# Nanobody design review: a RelE/ParE family toxin

The target is a type II toxin-antitoxin system RelE/ParE family toxin.

Target sequence: MTYQVRYEREAQKALKKMDKFQAKVILNWIEKKLVGTDDPRRYGKGLTANKSGYWRYRVGAYRIIADISEQEVTILILSIGHRSEVYK

Starting nanobody, numbered sequentially along the chain: QVQLQESGGGLEQAGDSLRLSCAASGLTDIFIGDGWFRQAPGKEREFVAYITLFVGSTYYTNSVKGRFTISRDNAKNTVYLQMNSLKPEDTAVYYCARARFSNFIGSPEEYDYWGQGTQVTVSS

Co-folded model of the target and the binder:
């Protein structure tokens, strides 16, 4: 069972606005580590104690918030932000 | 805005080979991969091959596996489709397409940019 990755509009907007080099680093990491994975939680950590909550990945100074659906076998990238621009 | 231009189509005999090219130009957008589709008369546009931008992973529809090879030359900003052992059923207009954020590579709706197509005709 291998996961597909999809991007929500907010994540797409963030990638379009950020420095192109940083966007490529993030996209390369996602392609290498997440696309086609059989364990979407191998990296990162949950935002809650249970697995039904959102998942967080970190790539350099950026964080990626995702919704992992085992039913859809999909990692939905909800947002991507620089940690200095996000108060959490 | 990205513009895609296919070239290399033509008339071939069964068993022959042909290489299609897709040159990308214009404003550079972020993208994650490029693909080839084809459309025969009276049929829906169908997926042929796809290559990811960063890792270079390749995917093919079953009917072309072992015969077609997709590749990318980053220096030329060009994607190729090497078509070996051509068959009459490969006859179609071939389109290249670019995906900014699509991960459903077989769905034409998931691609943001399209070329105008190049005709490939294979006679028996």
């Amino acid at each position: 069972m291998t996961y597909q990755v999809r991007y929500e509009r907010e994540a797409q907007k963030a990638l379009k606005k950020m420095d192109k080099f940083q966007a490529k680093v993030i996209l390369n990491w996602i392609e290498k580590k997440l696309v086609g994975t059989d364990d979407p939680r191998r990296y990162g950590k949950g935002l809650t104690a249970n697995k039904s909550g959102y998942w967080r990945y970190r790539v350099g100074a950026y964080r990626i918030i995702a919704d992992i659906s085992e039913q859809e076998v999909t990692i939905l990238i909800l947002s991507i932000g620089h940690r200095s621009e996000v108060y959490k | 805005q990205v513009q895609l231009q296919e070239s290399g189509g033509g008339l071939e005999q069964a068993g022959d080979s042909l290489r299609l090219s897709c040159a990308a130009s214009g404003l550079t957008d972020i993208f994650i991969g490029d693909g080839w589709f084809r459309q025969a008369p009276g049929k829906e546009r169908e997926f042929v091959a796809y290559i990811t931008l960063f890792v270079g992973s390749t995917y093919y529809t079953n009917s072309v596996k072992g015969r077609f090879t997709i590749s990318r030359d980053n220096a030329k900003n060009t994607v190729y489709l090497q078509m070996n052992s051509l068959k009459p059923e490969d006859t179609a207009v071939y389109y290249c397409a670019r995906a900014r954020f699509s991960n459903f590579i077989g769905s034409p709706e998931e691609y943001d940019y399209w070329g105008q197509g190049t005709q490939v005709t294979v006679s028996s």

All structures and binding outcomes described here are computational predictions, not measurements.

## The aromatic contacts of CDR2 and CDR3

Round 1 makes the replacement F104->H in the binder's CDR3, and predicted affinity is lower than for the starting design. F104 lies against the target's Q4 and R6, whereas the histidine variant cannot be placed on the target with confidence. A smaller, more polar ring may cover those long side chains less well. The starting design remains the parent sequence, the best so far and the basis for the next round.

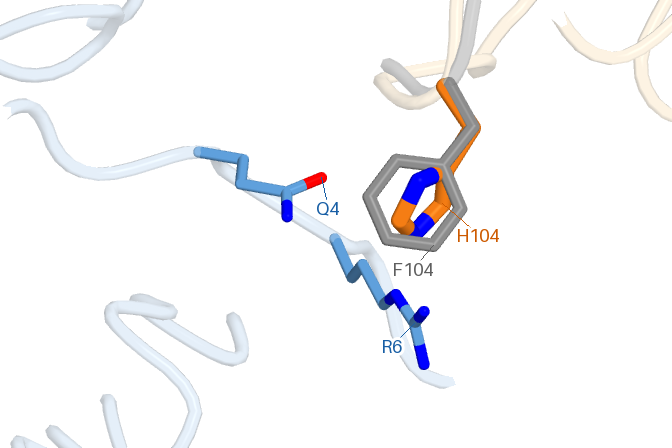
F104->H beside target Q4 and R6, with the old side chain in gray, the new one in orange and target residues in blue. In every panel, a dashed line is a polar contact in that particular model; the description keeps to bonds found in a majority of the models.

Round 2, T52->G/F101->Y, underperforms in silico. In the parent sequence, T52 of CDR2 rests against target E31 and hydrogen bonds to it, while F101 of CDR3 sits among target Y7, Q12, L15 and K16. Glycine removes the hydrogen-bonding side chain, and tyrosine brings a hydroxyl into a partly nonpolar site. Either could be responsible, and the variant has no reliable structure to consult.

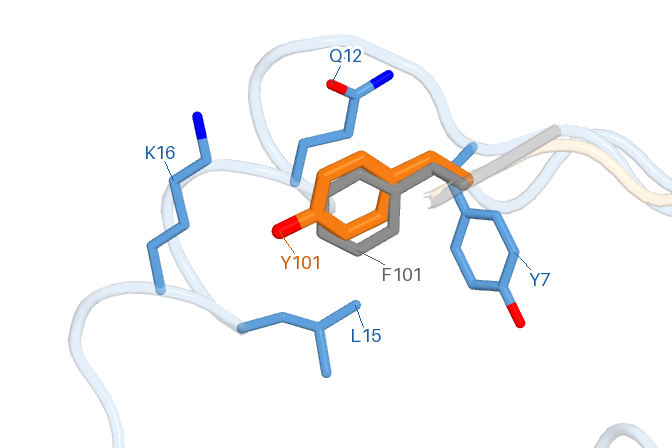
F101->Y with target Y7, Q12, L15 and K16.

With T28->I/F54->W in round 3, the modelled interaction gets much weaker. T28 of CDR1 hydrogen bonds to target K20 through its backbone, which isoleucine could in principle also do. F54 of CDR2 lies along a target helix, across K24, L27, N28 and E31, and its backbone bonds to that glutamate. Tryptophan may be too bulky there, but the new arrangement is uncertain and the two effects cannot be separated.

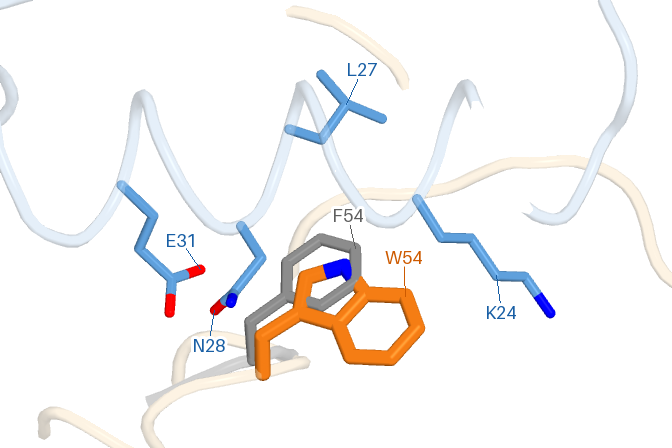
F54->W against target K24, L27, N28 and E31.

Round 4 combines F54->G/F101->Y, and predicted affinity is far lower. Glycine strips away the ring that covers the target helix, and no dependable binding geometry emerges. Round 2 shares F101->Y and loses less, which suggests that removing the binder's F54 side chain costs more than removing that of T52.

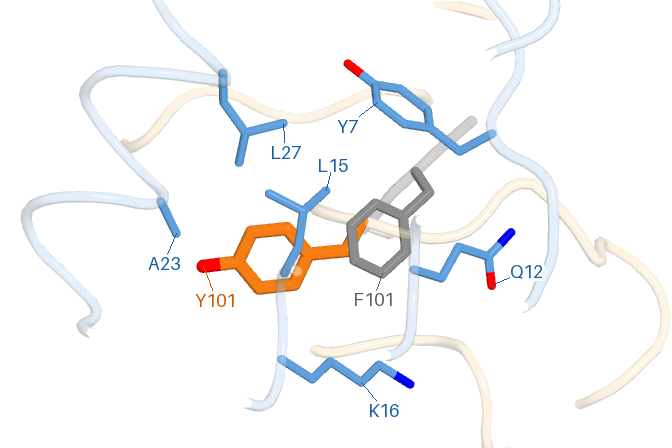
F101->Y amid target Y7, Q12, L15, K16, A23 and L27.

Round 5 tests F54->L alone, and it underperforms in silico. Leucine is still hydrophobic, yet the variant finds no well-defined position on the target. The stretch from target K24 to E31 appears to prefer a broad, flat ring, which can lie across the carbon portions of several side chains at once.

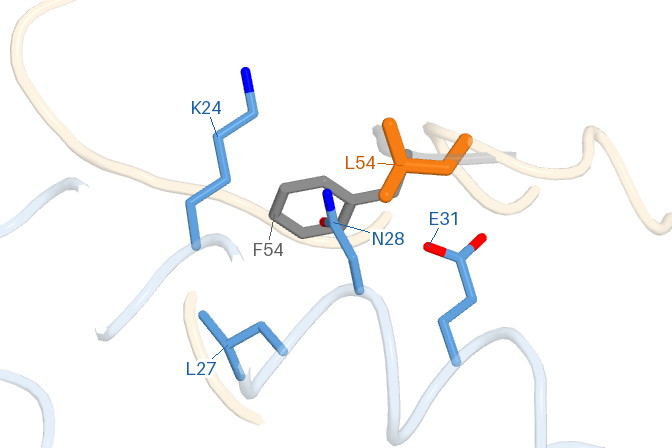
F54->L with target K24, L27, N28 and E31.

## CDR1 and the target helices

In round 6, T28->S/I30->E makes the modelled interaction weaker. Serine could retain the backbone bond from binder T28 to target K20, although the variant's contacts are unresolved. Binder I30 only grazes target L15, A23 and L27, but these are all nonpolar and would plausibly be poor company for a carboxylate. The starting design is still the parent sequence.

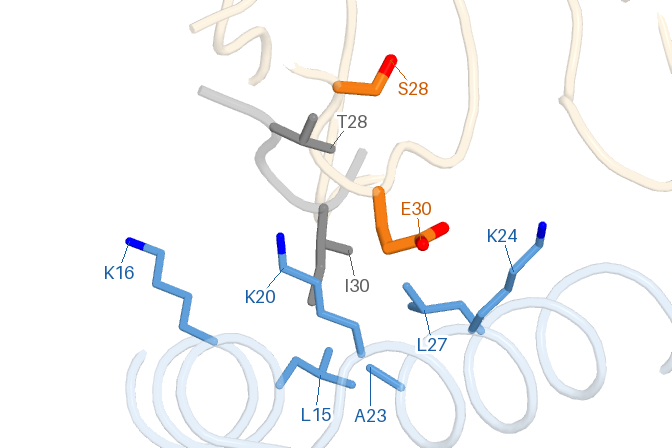
T28->S/I30->E near target L15, K16, K20, A23, K24 and L27.

Round 7 makes the CDR1 replacement I32->V, and predicted affinity is much higher. Valine rests on target L27 just as isoleucine does, and over in CDR3 the backbone of I105 gains a hydrogen bond to target Q4. Trimming one carbon may let the nanobody settle more comfortably, though the local contact does not explain so large a gain. V32 is carried forward in the new parent sequence.

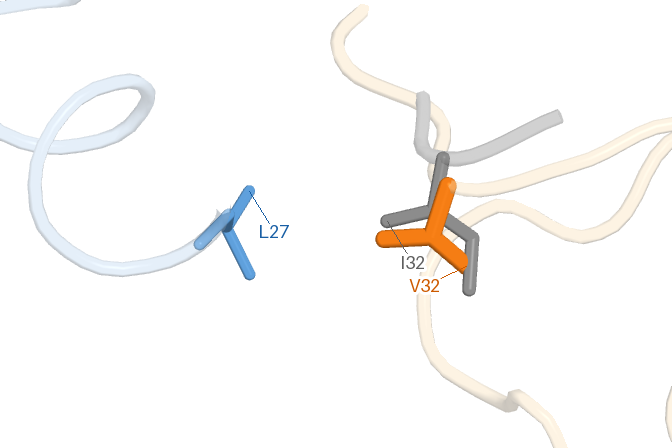
I32->V next to target L27.

## The charged residues of CDR3

Round 8 introduces R100->E, which leaves predicted affinity about the same. Binder R100 holds a positive charge close to target K16. Glutamate removes that repulsion but makes only glancing contact with the lysine, while the backbone of binder L53 gains a hydrogen bond to target E31. These apparently favorable changes bring no clear benefit, and the parent sequence keeps R100.

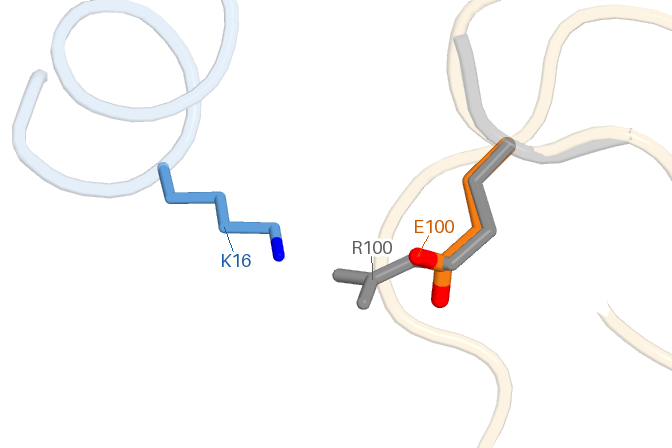
R100->E next to target K16.

E110->Y, in round 9, performs on a par with the parent sequence in silico. The salt bridge from binder E110 to target R6 gives way to a tyrosine lying against that arginine. Backbone hydrogen bonds also appear from binder L53 to target E31 and from binder F101 to target Y7. The gains may offset the lost ion pair, or the position may simply matter little. The replacement is not kept.

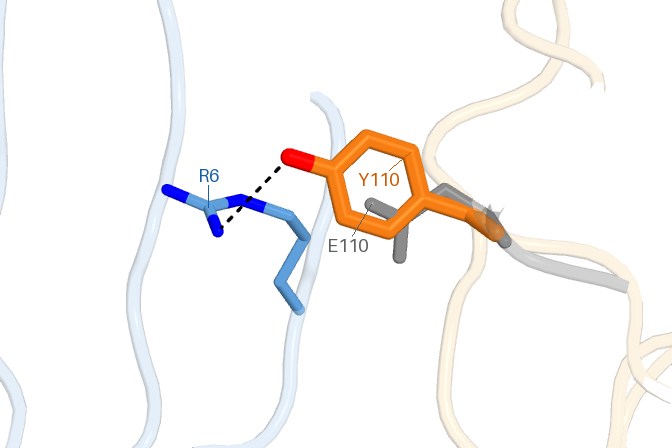
E110->Y next to target R6.

## CDR2 and CDR3 along the target strand and helix

Round 10 pairs L53->A/N103->F, and the modelled interaction gets far weaker. Binder L53 only brushes target E31. Binder N103 pairs backbone to backbone with V5 in the target strand and also touches target V35. A bulky ring might disturb that pairing, or alanine might leave CDR2 less well supported, but the variant's placement is too uncertain to tell.

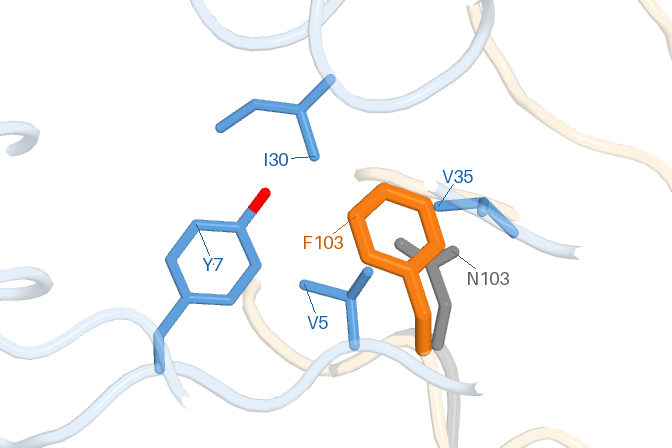
N103->F with the target's V5, Y7, I30 and V35.

After F54->H/V55->R in round 11, predicted affinity is much lower. Binder V55 normally sits against target E31 and K32, with a backbone hydrogen bond to the glutamate, extending the patch covered by F54. No trustworthy complex is obtained for the variant. Histidine makes the ring more polar and arginine brings positive charge toward a lysine-rich helix, so both are plausible liabilities.

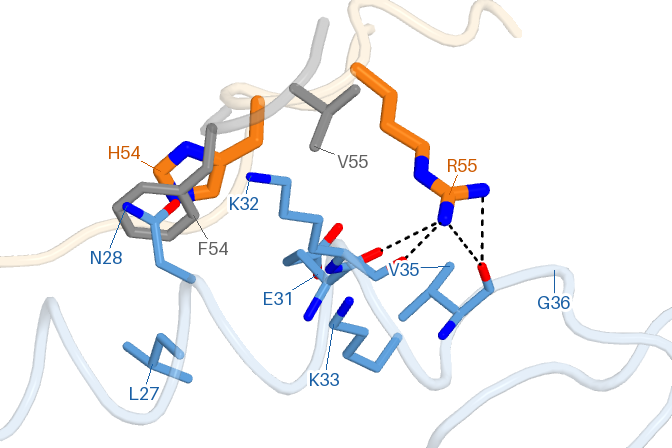
F54->H/V55->R with target L27, N28, E31, K32, K33, V35 and G36.

Round 12, S57->I/S102->G, outperforms the parent sequence in silico. Binder S57 has no stable partner, whereas isoleucine reaches target V35 and makes a nonpolar contact. Binder S102 skims target V5, R6 and Y7, and glycine retains only a light touch on V5.

The surrounding interface shifts too. In CDR1, D29 gains a salt bridge to target K20 and I30 settles onto target L15. Binder N103 gives up its backbone pairing with target V5 and its contact with V35 to lie against target R6, and binder F104 leaves target Q4. The new hydrophobic contact and a more flexible CDR3 could each contribute, and both replacements enter the parent sequence.

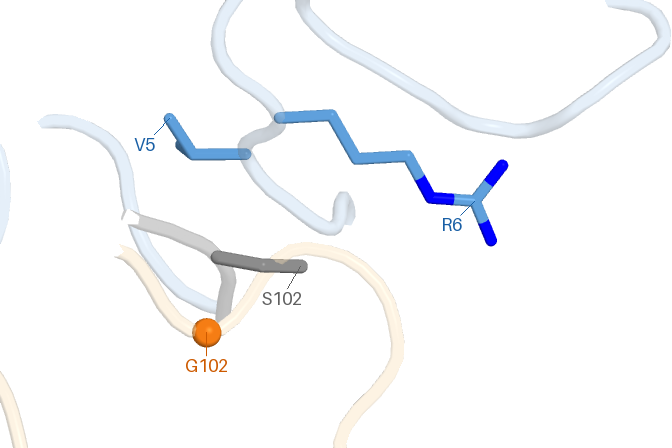
S102->G beside target V5 and R6.

Round 13 applies T52->K/N103->F and underperforms by a wide margin in silico, with no convincing bound arrangement. Binder N103 now hydrogen bonds to target R6 through its backbone and to the backbone of target Y7 through its side chain, a bond phenylalanine cannot make. Lysine might seem a good partner for target E31, but it may be too long for the space that binder T52 occupies. N103->F features in both this loss and that of round 10, which casts suspicion on it without isolating it.

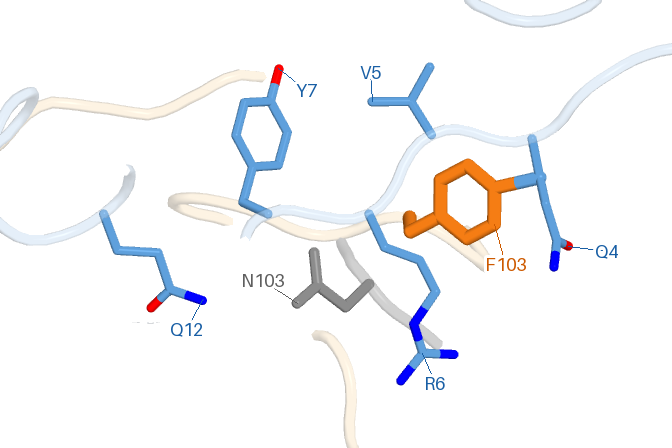
N103->F with target Q4, V5, R6, Y7 and Q12.

With R100->F/G102->V in round 14, predicted affinity is far lower. Binder F100 leans on target K16 in place of the repelling arginine, while V102 has no lasting target contact. Binder G56 gains a backbone hydrogen bond to target E31, but binder I30 loses its hold on target L15. One possibility is that branched valine restricts a loop shape that glycine allows, although the new phenylalanine could also be at fault.

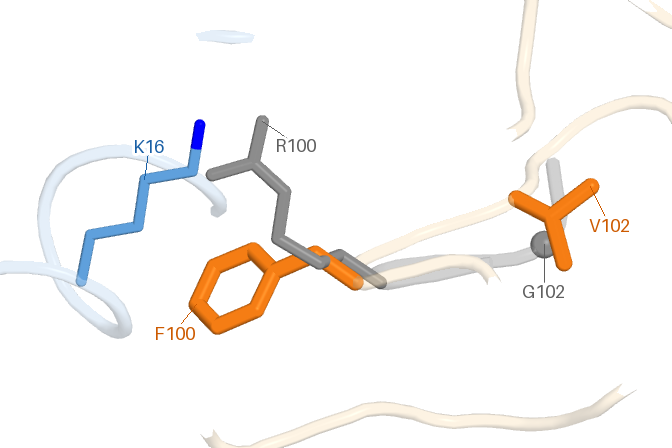
R100->F/G102->V with target K16.

Round 15 brings F54->I/F101->R, and the modelled interaction weakens sharply. The binder loses both the ring over target K24 to E31 and the ring beside target Y7 and L15, and its position becomes uncertain. Isoleucine probably shares the shortcomings of leucine in round 5, while arginine would put a like charge near target K16.

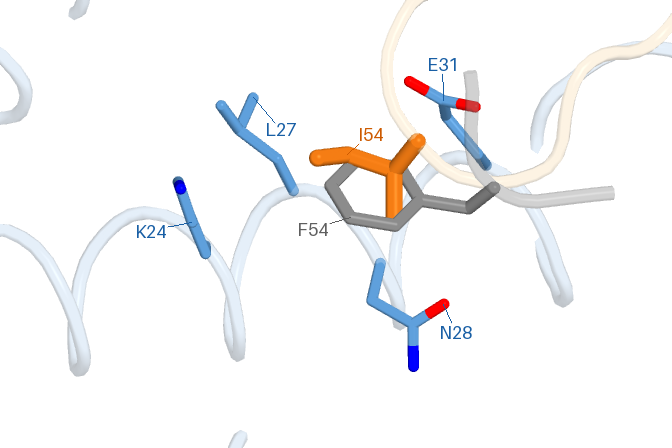
F54->I against target K24, L27, N28 and E31.

For F54->P/N103->S in round 16, predicted affinity is much lower. Proline removes the aromatic surface and constrains a backbone that hydrogen bonds to target E31. Serine is polar but may be too short to reach the backbone of target Y7 as asparagine does. Both explanations are inferred from the parent sequence, since the variant has no settled pose.

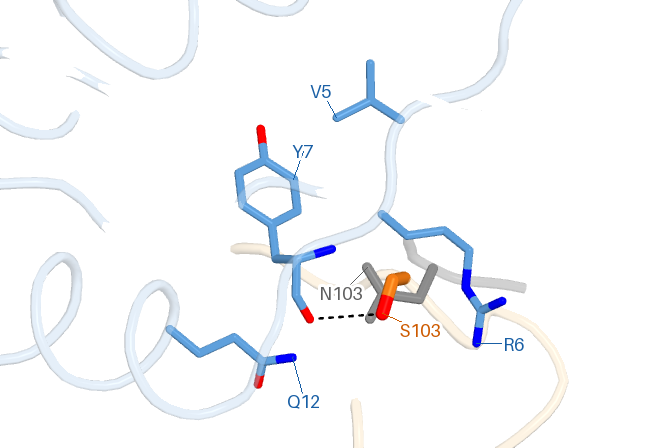
N103->S beside target V5, R6, Y7 and Q12.

Round 17, T52->A/F101->L, underperforms heavily in silico. Alanine cannot supply threonine's hydrogen bond to target E31, and leucine offers less surface than phenylalanine to target Y7, Q12, L15 and K16. The new contacts cannot be read reliably. As in round 2, the two positions change together, so their shares of the loss are unknown.

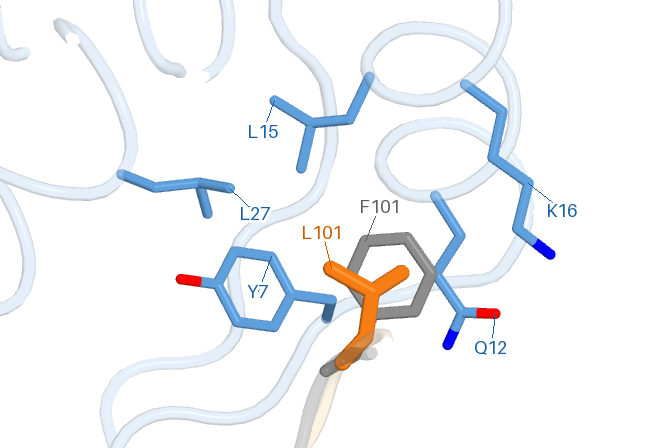
F101->L among target Y7, Q12, L15, K16 and L27.

## Around target L15, K16 and E31

Round 18 makes L53->Y/R100->E in the parent sequence from round 12, and the modelled interaction gets stronger. Binder E100 forms a salt bridge with target K16, turning repulsion into attraction. Y53, like the leucine before it, hardly reaches target E31, though the backbone of binder G56 gains a hydrogen bond to that residue.

The salt bridge is an appealing explanation, but R100->E alone is neutral in round 8, where no bridge forms. The gain may therefore depend on the tyrosine or on the replacements from round 12. Both Y53 and E100 are carried forward.

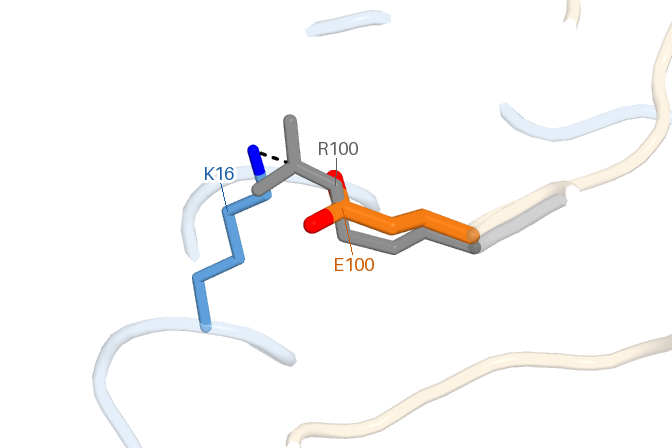
R100->E with target K16.

Round 19 tries I30->S in CDR1, and predicted affinity is far lower. Binder I30 nestles against target L15 and L27, while serine only skirts target A23, K24 and L27. The backbone bond from binder G56 to target E31 also disappears. A small polar side chain probably leaves the leucines poorly covered, in keeping with the loss seen when glutamate occupies this position in round 6. The parent sequence retains I30.

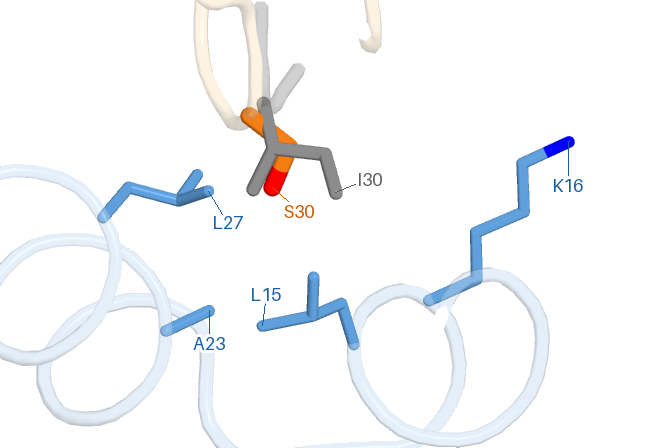
I30->S near target L15, K16, A23 and L27.

## The interface as a whole

The best design is that of round 18, which carries I32->V/L53->Y/S57->I/R100->E/S102->G and has a much higher predicted affinity than the starting nanobody.

Final sequence: QVQLQESGGGLEQAGDSLRLSCAASGLTDIFVGDGWFRQAPGKEREFVAYITYFVGITYYTNSVKGRFTISRDNAKNTVYLQMNSLKPEDTAVYYCARAEFGNFIGSPEEYDYWGQGTQVTVSS

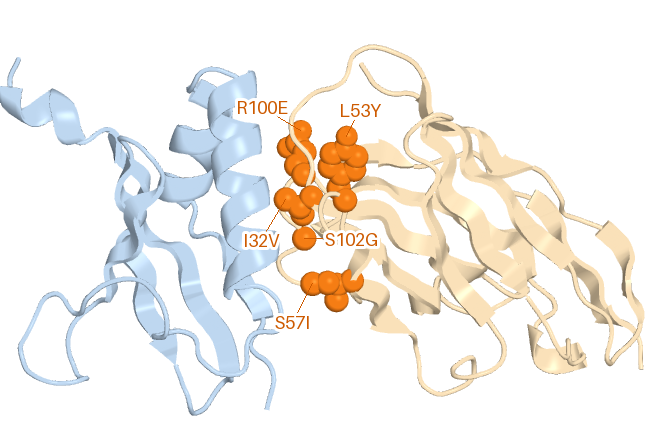
The final complex, with the target in pale blue, the binder in pale orange and the side chains that differ from the start as orange spheres.

The predictions favor a binder that covers the target helices with closely fitted nonpolar side chains. The clearest evidence is for phenylalanine at binder position 54, isoleucine at 30 and valine in preference to isoleucine at 32, all meeting around target L27. Paired replacements also support keeping binder F101 beside target Y7 and L15, V55 against target E31 and K32, and I57 on target V35.

Around this core, the predictions favor short polar partners and complementary charge: binder T52 and the CDR2 backbone for target E31, binder N103 for the backbone of target Y7, and acidic D29 and E100 for target K20 and K16. In CDR3 they also favor a small residue at 102 and phenylalanine at 104 over target R6, while position 110 accepts glutamate or tyrosine.

The changes to avoid are polar residues at binder position 30, histidine at 104 and replacement of F54, even by another hydrophobic residue. With less certainty, since they are tested only in pairs, the predictions also disfavor replacing the binder's T52, F101 or N103, adding bulk at 102, and directing positive charge toward the target's lysines.